Reshaping a minibinder against a DUF3224 domain protein

The target is a DUF3224 domain-containing protein from Pseudomonadota.

Target sequence: MRKEILCMLLISLGLGNLAPEDANAGETVTYRGVGTFVANRSTLPLANGGAAFQMANDVVATIEPSKSGVLYGDCAGLGYADAEGEYSARTFCTFAETETDGFAIDASMEPGVGGTVKIIGGSGKWAGASGDGTLEAKSADGYGGSYNYEFRITTP

Starting binder sequence: DAVDEFLDILDRVSPSSPGERRILRYAVRFLVKFLKSRDPDERFEDFAEVFRRAFSVFFKKSPDLLDRLIEIVEEMKDDPEAIEELEKRIS

The predicted pose of the binder on its target:
């Protein structure tokens, strides 16, 4: 049901904001907050002694600056742990602040680097958005967690 | 009991739009998923911060009710039967 609702919301809202020529000099806003997530994951043991993971996460996060103050999101991704348990992952998330305003991210977790994010477009006030950011885990495991985030988002 | 009080408090707030009602429903469903997660105690402080922010728009004139709602959620995190009952009543 939630997945169907998200699909319907995206279809009904996205078509109205297909005006790519409304590009002003790029404005970059830095957004910060605390995110919480609940993870659903499937594990595939690998012949090298490691494992691959398919992940689907639900997310709710604070966001500043913002009038509404909250992001609601869903993520899909893949992770890998080697035989020693060293973990890496790539996930794609979509976030909504309102029914019309949202953005998507491409997130990577790599050993020694941590969580990095690329902003890969959006809708409403974030239409055409780009940028980058970071994720810093506060408490996390394979079933859920919390993190601090900082996203620098540029709109055209 | 905790579930009855939780739902009574939610009934006393009045979302101002259909969009706010959808957000409230989503936030309550996320709450249930969080409470059913593996280690809610370890993450409760961060969850409570996010939960308080998500619900604050509905409790602008009654911040004491939001404080009480958070207290009830903290009580429910240690009560699996209450969590299951809440899940059934919001489905």
């Amino acid at each position: 049901m939630r997945k169907e609702i998200l699909c319907m919301l995206l279809i009904s809202l996205g078509l109205g904001n297909l005006a790519p020529e409304d590009a002003n000099a790029g404005e970059t806003v830095t957004y910060r907050g605390v995110g919480t997530f609940v993870a659903n994951r499937s594990t595939l043991p690998l012949a090298n002694g490691g494992a691959a993971f398919q992940m689907a996460n639900d997310v709710v996060a604070t966001i500043e600056p913002s009038k509404s103050g909250v992001l609601y999101g869903d993520c899909a991704g893949l992770g890998y742990a080697d035989a020693e348990g060293e973990y890496s992952a790539r996930t794609f998330c979509t976030f909504a602040e309102t029914e019309t305003d949202g953005f998507a991210i491409d997130a990577s977790m790599e050993p020694g680097v941590g969580g990095t994010v690329k902003i890969i477009g959006g809708s409403g006030k974030w239409a055409g958005a780009s940028g980058d950011g970071t994720l810093e885990a506060k408490s996390a495991d394979g079933y859920g967690g919390s993190y601090n985030y900082e996203f620098r988002i540029t709109t055209p | 009991d905790a579930v009855d009080e939780f739902l009574d408090i939610l009934d006393r707030v009045s979302p101002s739009s259909p969009g706010e009602r959808r957000i409230l429903r989503y936030a309550v469903r996320f709450l249930v998923k969080f409470l059913k997660s593996r280690d809610p105690d370890e993450r409760f402080e961060d969850f409570a911060e996010v939960f308080r922010r998500a619900f604050s728009v509905f409790f602008k004139k009654s911040p004491d009710l939001l404080d009480r709602l958070i207290e009830i959620v903290e009580e429910m995190k240690d009560d699996p039967e209450a969590i299951e009952e809440l899940e059934k009543r919001i489905s």

All structures and binding effects described here are computed, and none has been measured.

What happens if the starting binder, our first baseline, takes the swap F30D? Computed binding goes down sharply. F30, in the binder's second helix, lies across the target's strand residues T36, F37, V38, D58, V59 and V60. The variant cannot be placed reliably, but aspartate probably costs both the ring's broad coverage and some repulsion from the target's D58.

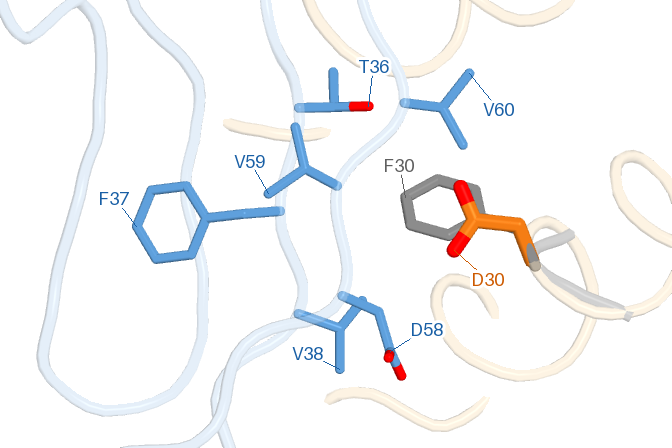
F30D laid onto the baseline pose near target T36, V38, D58 and V60, with the old side chain gray, the new one orange and target residues blue. Here and below, any dashes link polar atoms that lie close in one sampled model; the text goes by what most predictions agree on, which may be fewer bonds.

How does R38D+R43N+D46K+A54L fare? It ranks far worse and has no dependable pose. In the baseline, binder R38 touches target Y143 and binder A54 touches target V70, while R43 and D46, in the third helix, form salt bridges with the target's D141 and K138. Removing one charge pair and turning the other into facing lysines is a plausible cause, though no single swap can be blamed.

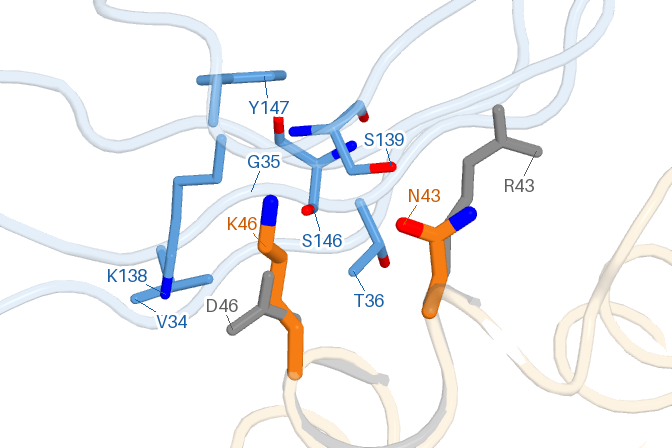
D46K and R43N laid onto the baseline pose near target V34, K138, S139 and S146.

What about D39L+E49D? The ranking is essentially unchanged, so the baseline stays. In a binder loop, leucine replaces an acid close to the target's acidic D141 and packs against target G144. Binder position 49 trades a glancing contact with target V34 for one with T62. Relieving a repulsion sounds useful, but this pair brings no net benefit.

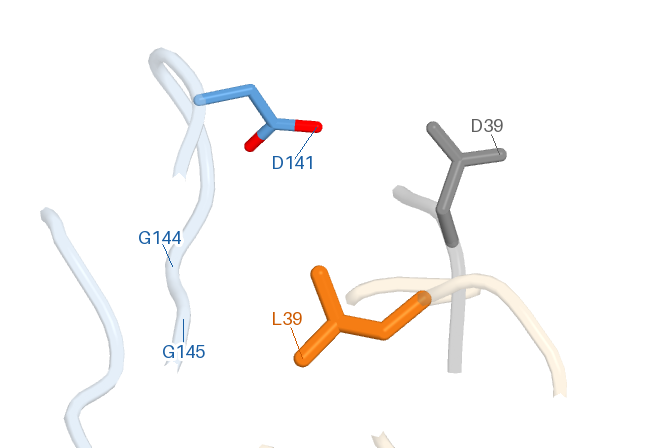
D39L beside target D141, G144 and G145.

Where does F30V+K33E lead? This variant is predicted to bind much worse, and its position on the target is uncertain. Valine is hydrophobic but probably too short to cover the patch beneath F30. One turn along the helix, K33E replaces the salt-bridge partner of target D58 with a like charge. Either swap, or both, could be responsible.

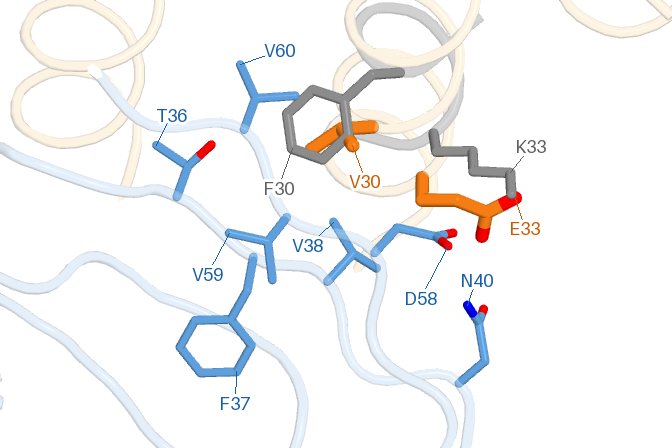
F30V and K33E near target T36, V38, D58 and V60.

And F30H alone? It ranks about level with the baseline and is not kept. Histidine still rests on target D58, V59 and V60, although the contacts with T36, F37 and V38 disappear. Set beside aspartate and valine, this suggests that a flat ring matters more here than hydrophobicity alone.

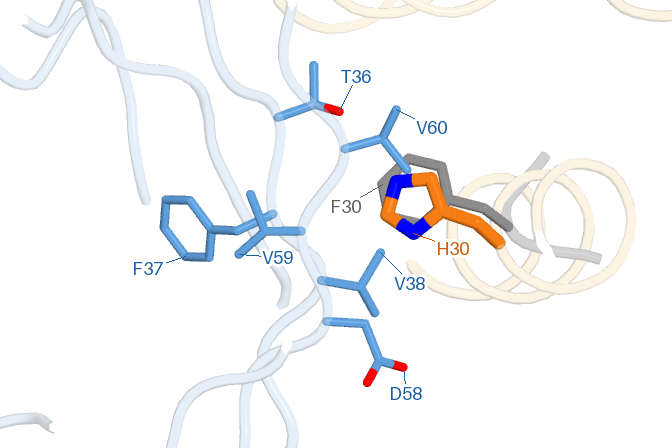
F30H with target T36 to V38 and D58 to V60.

What does R22N+Y26E+E49Q+A54L do? The modelled interaction gets weaker, with no trustworthy pose to inspect. The binder gives up the arginine that pairs with target E99 and the tyrosine that lies against target Y72, and puts a larger residue where A54 meets target V70. Glutamate at 26 seems a poor match for an aromatic neighbor flanked by acids, but the four effects cannot be separated.

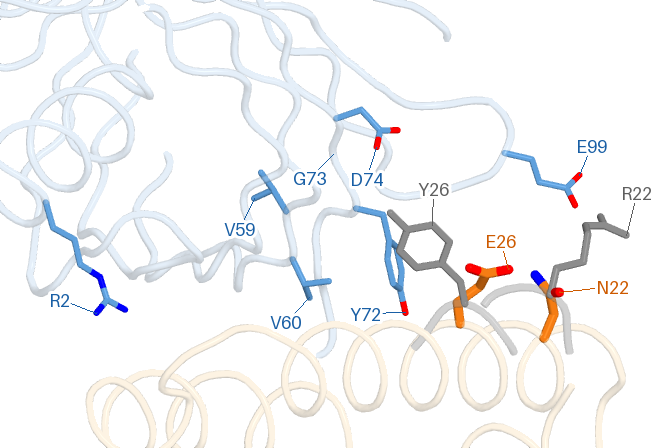
Y26E and R22N near target Y72, D74 and E99.

How about Y26W+K33R+F34L+R53H? It is inferior by the score, and its placement is unresolved. Tryptophan adds bulk beside target Y72, arginine keeps the charge facing target D58, and leucine replaces a ring that only grazes target V38. Histidine probably cannot maintain the salt bridge from binder R53 to target E64. Even swaps that look mostly conservative can add up to a loss.

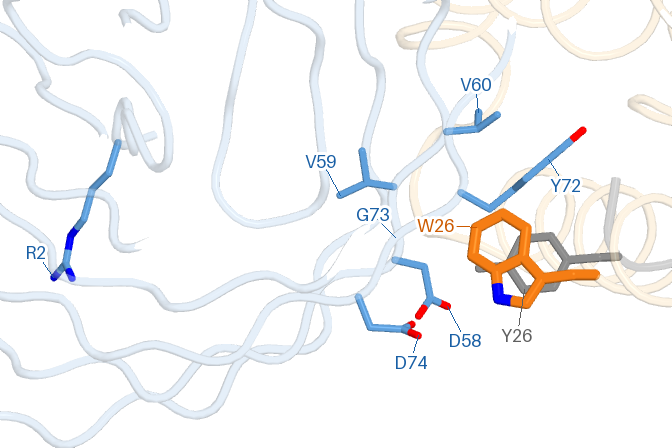
Y26W near target D58, V60, Y72 and D74.

What follows from R22K+R43Y+E49M+V50L? Computed binding goes down, again without a reliable structure. Position 22 stays positive and 49 has little contact to lose. However, tyrosine removes R43's salt bridge with target D141, and leucine may crowd the spot where binder V50 sits among target V34, T36, V60 and A61.

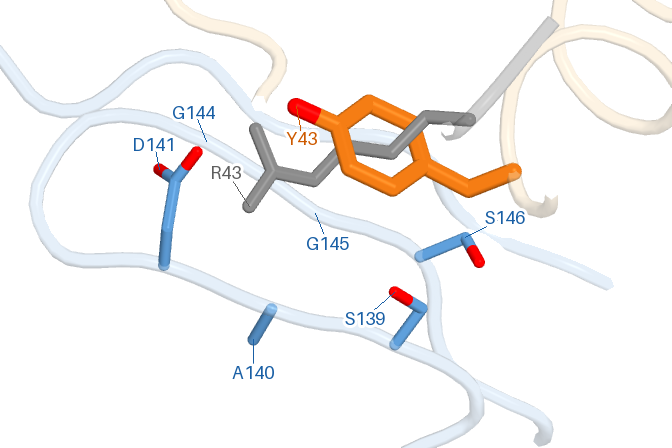
R43Y near target S139, D141, G144 and G145.

What is the effect of K33Q+E42L+R43Q+R53S? The variant ranks far worse, and no pose is convincing. Binder K33, R43 and R53 lose the charges that pair with target D58, D141 and E64, and leucine cannot make E42's hydrogen bond to target S139. Stripping so many polar links together probably accounts for the drop.

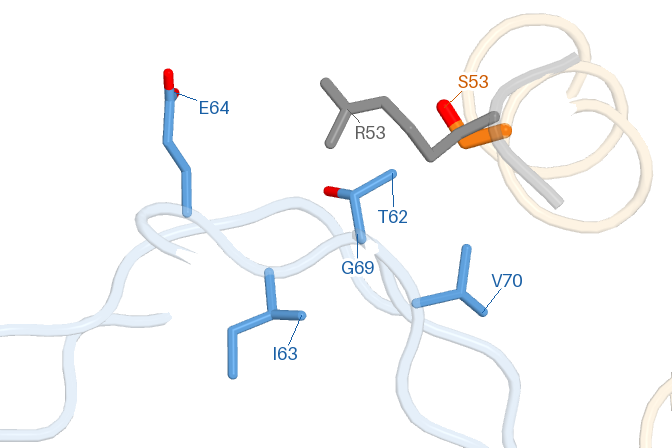
R53S near target T62, E64, G69 and V70.

What does the single swap A27L change? The design is predicted to bind better and becomes the new baseline. Alanine, in the second helix, only brushes target Y72, whereas leucine packs against both Y72 and V60. The longer side chain appears to fill spare room beside a hydrophobic surface.

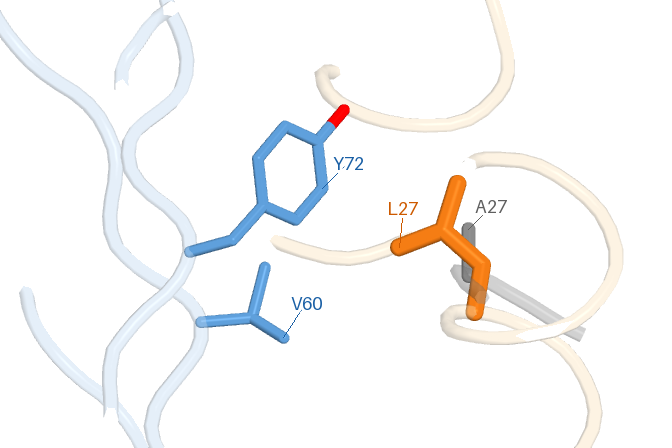
A27L beside target V60 and Y72.

How does S37L+R53K compare with this baseline? The modelled interaction gets much stronger, and both swaps carry forward. Binder S37 hardly reaches target Y143, while leucine settles against Y143 and G144, joining loop to loop. Lysine at 53 keeps the salt bridge to target E64 and the packing on T62 and V70, and now packs against G69 instead of hydrogen-bonding to its backbone. The leucine is the likelier contributor, though neither swap is tested alone.

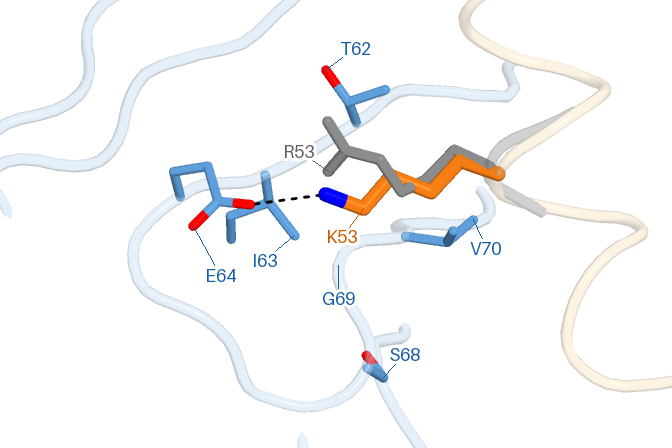
R53K with target T62, E64, G69 and V70.

What if the binder then takes L37Y? Computed binding falls steeply, so leucine stays. Tyrosine still touches target Y143 but loses G144. That modest difference hardly explains so large a drop, though the rigid ring may fit this loop less well than a branched aliphatic chain.

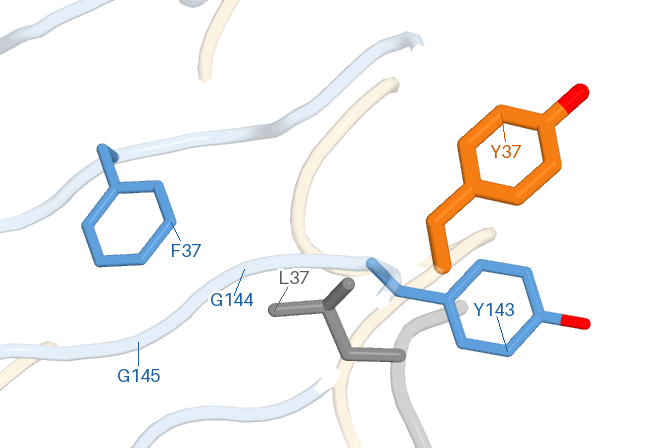
L37Y near target Y143, G144 and G145.

What comes of Y26L? The score shows no real difference, and tyrosine is retained. Leucine preserves the packing against target Y72 while giving up a hydrogen bond to the backbone of target G73. Nonpolar contact therefore seems to count for more here than the hydroxyl.

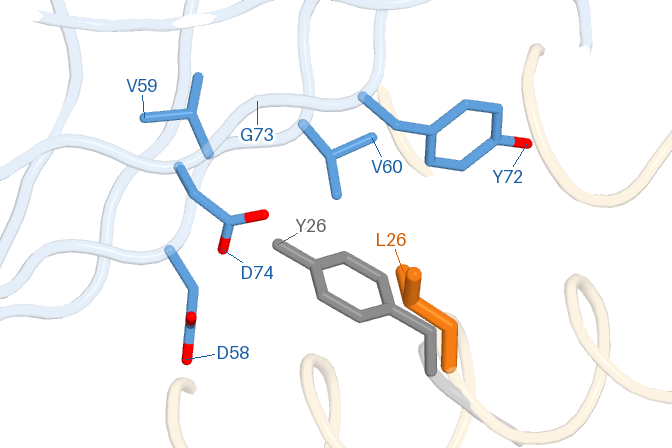
Y26L near target Y72, G73 and D74.

How does I23F turn out? It is superior by the score and joins the baseline. Isoleucine, in the second helix, touches only target Y72, while phenylalanine also reaches A96, T98 and E99. Nearby, binder Y26 gains packing on target V60 and a hydrogen bond to D74. A few contacts elsewhere slip, including binder L37 on target G144, but the ring's wider reach apparently outweighs them.

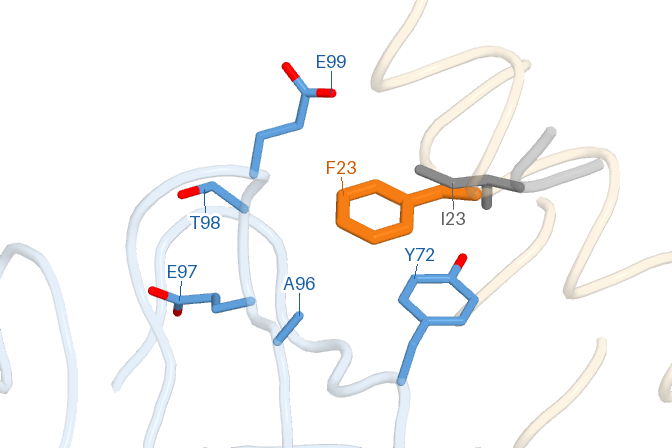
I23F with target Y72, A96, T98 and E99.

And what of A54F? This variant is predicted to bind far worse and is discarded. Alanine, in the third helix, touches only target V70, while phenylalanine also meets V60, L71 and Y72. Meanwhile binder F23 loses target A96 and T98, and binder Y26 loses V60. The bulky ring may push the second helix out of place, so extra contacts at one position need not improve the whole.

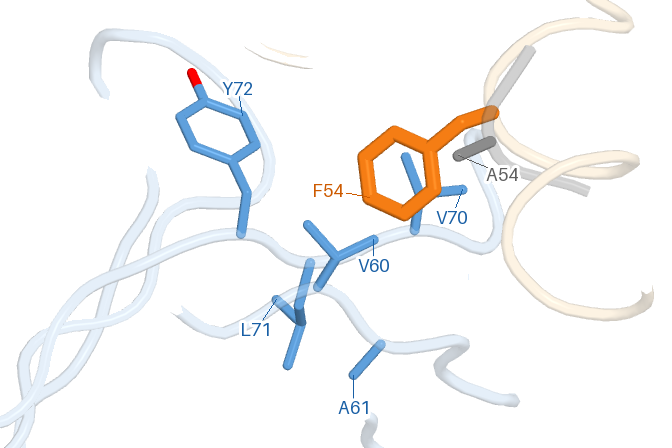
A54F near target V60, V70, L71 and Y72.

Where does L10I+Y26F+R38P+R43H land? It ranks better, and all four swaps are kept. Binder position 10, in the first helix, makes no lasting target contact either way. F26 keeps packing on target D58, V60 and Y72 without tyrosine's hydrogen bonds. P38 touches target Y143, which R38 no longer does steadily in this baseline, and may stiffen the binder's loop. H43 replaces the salt bridge with hydrogen bonds to target S139 and D141 and nestles against A140, G144 and G145. The credit belongs to the group.

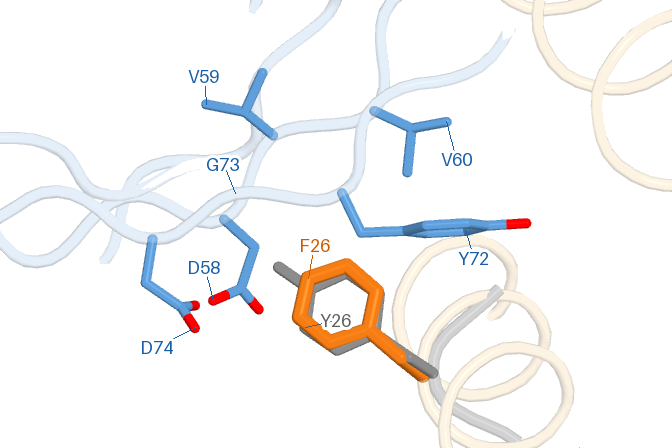
Y26F near target D58, V60 and Y72.

This variant is the best overall. It carries L10I+I23F+Y26F+A27L+S37L+R38P+R43H+R53K, ranks far better than the start, and has a confidently predicted interface.

Final binder sequence: DAVDEFLDIIDRVSPSSPGERRFLRFLVRFLVKFLKLPDPDEHFEDFAEVFRKAFSVFFKKSPDLLDRLIEIVEEMKDDPEAIEELEKRIS

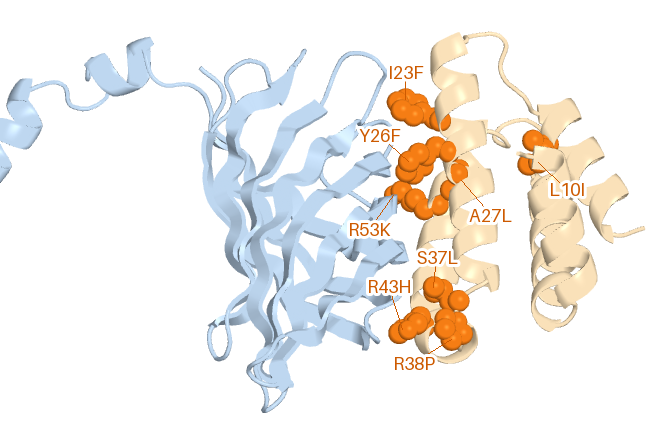
The final complex, with the target pale blue, the binder pale orange and side chains that differ from the start as orange spheres.

What, then, does this target want? The predictions favor a largely nonpolar second helix covering the target's strands around V38, V60 and Y72. On the binder, that means phenylalanine at 23, leucine at 27, a flat ring at 30, and phenylalanine, tyrosine or leucine at 26. They also favor leucine at 37 against target Y143, with P38 and the hydrogen-bonding H43 as parts of a successful combination. In the third helix, F47, V50 and a small A54 complete the packing.

Around this core, the predictions favor keeping binder R22, K33 and D46 opposite target E99, D58 and K138, although the evidence comes from combined swaps. They disfavor aspartate at 30, tyrosine at 37, a bulky ring at 54, and combinations that reverse these charges or remove several salt bridges at once.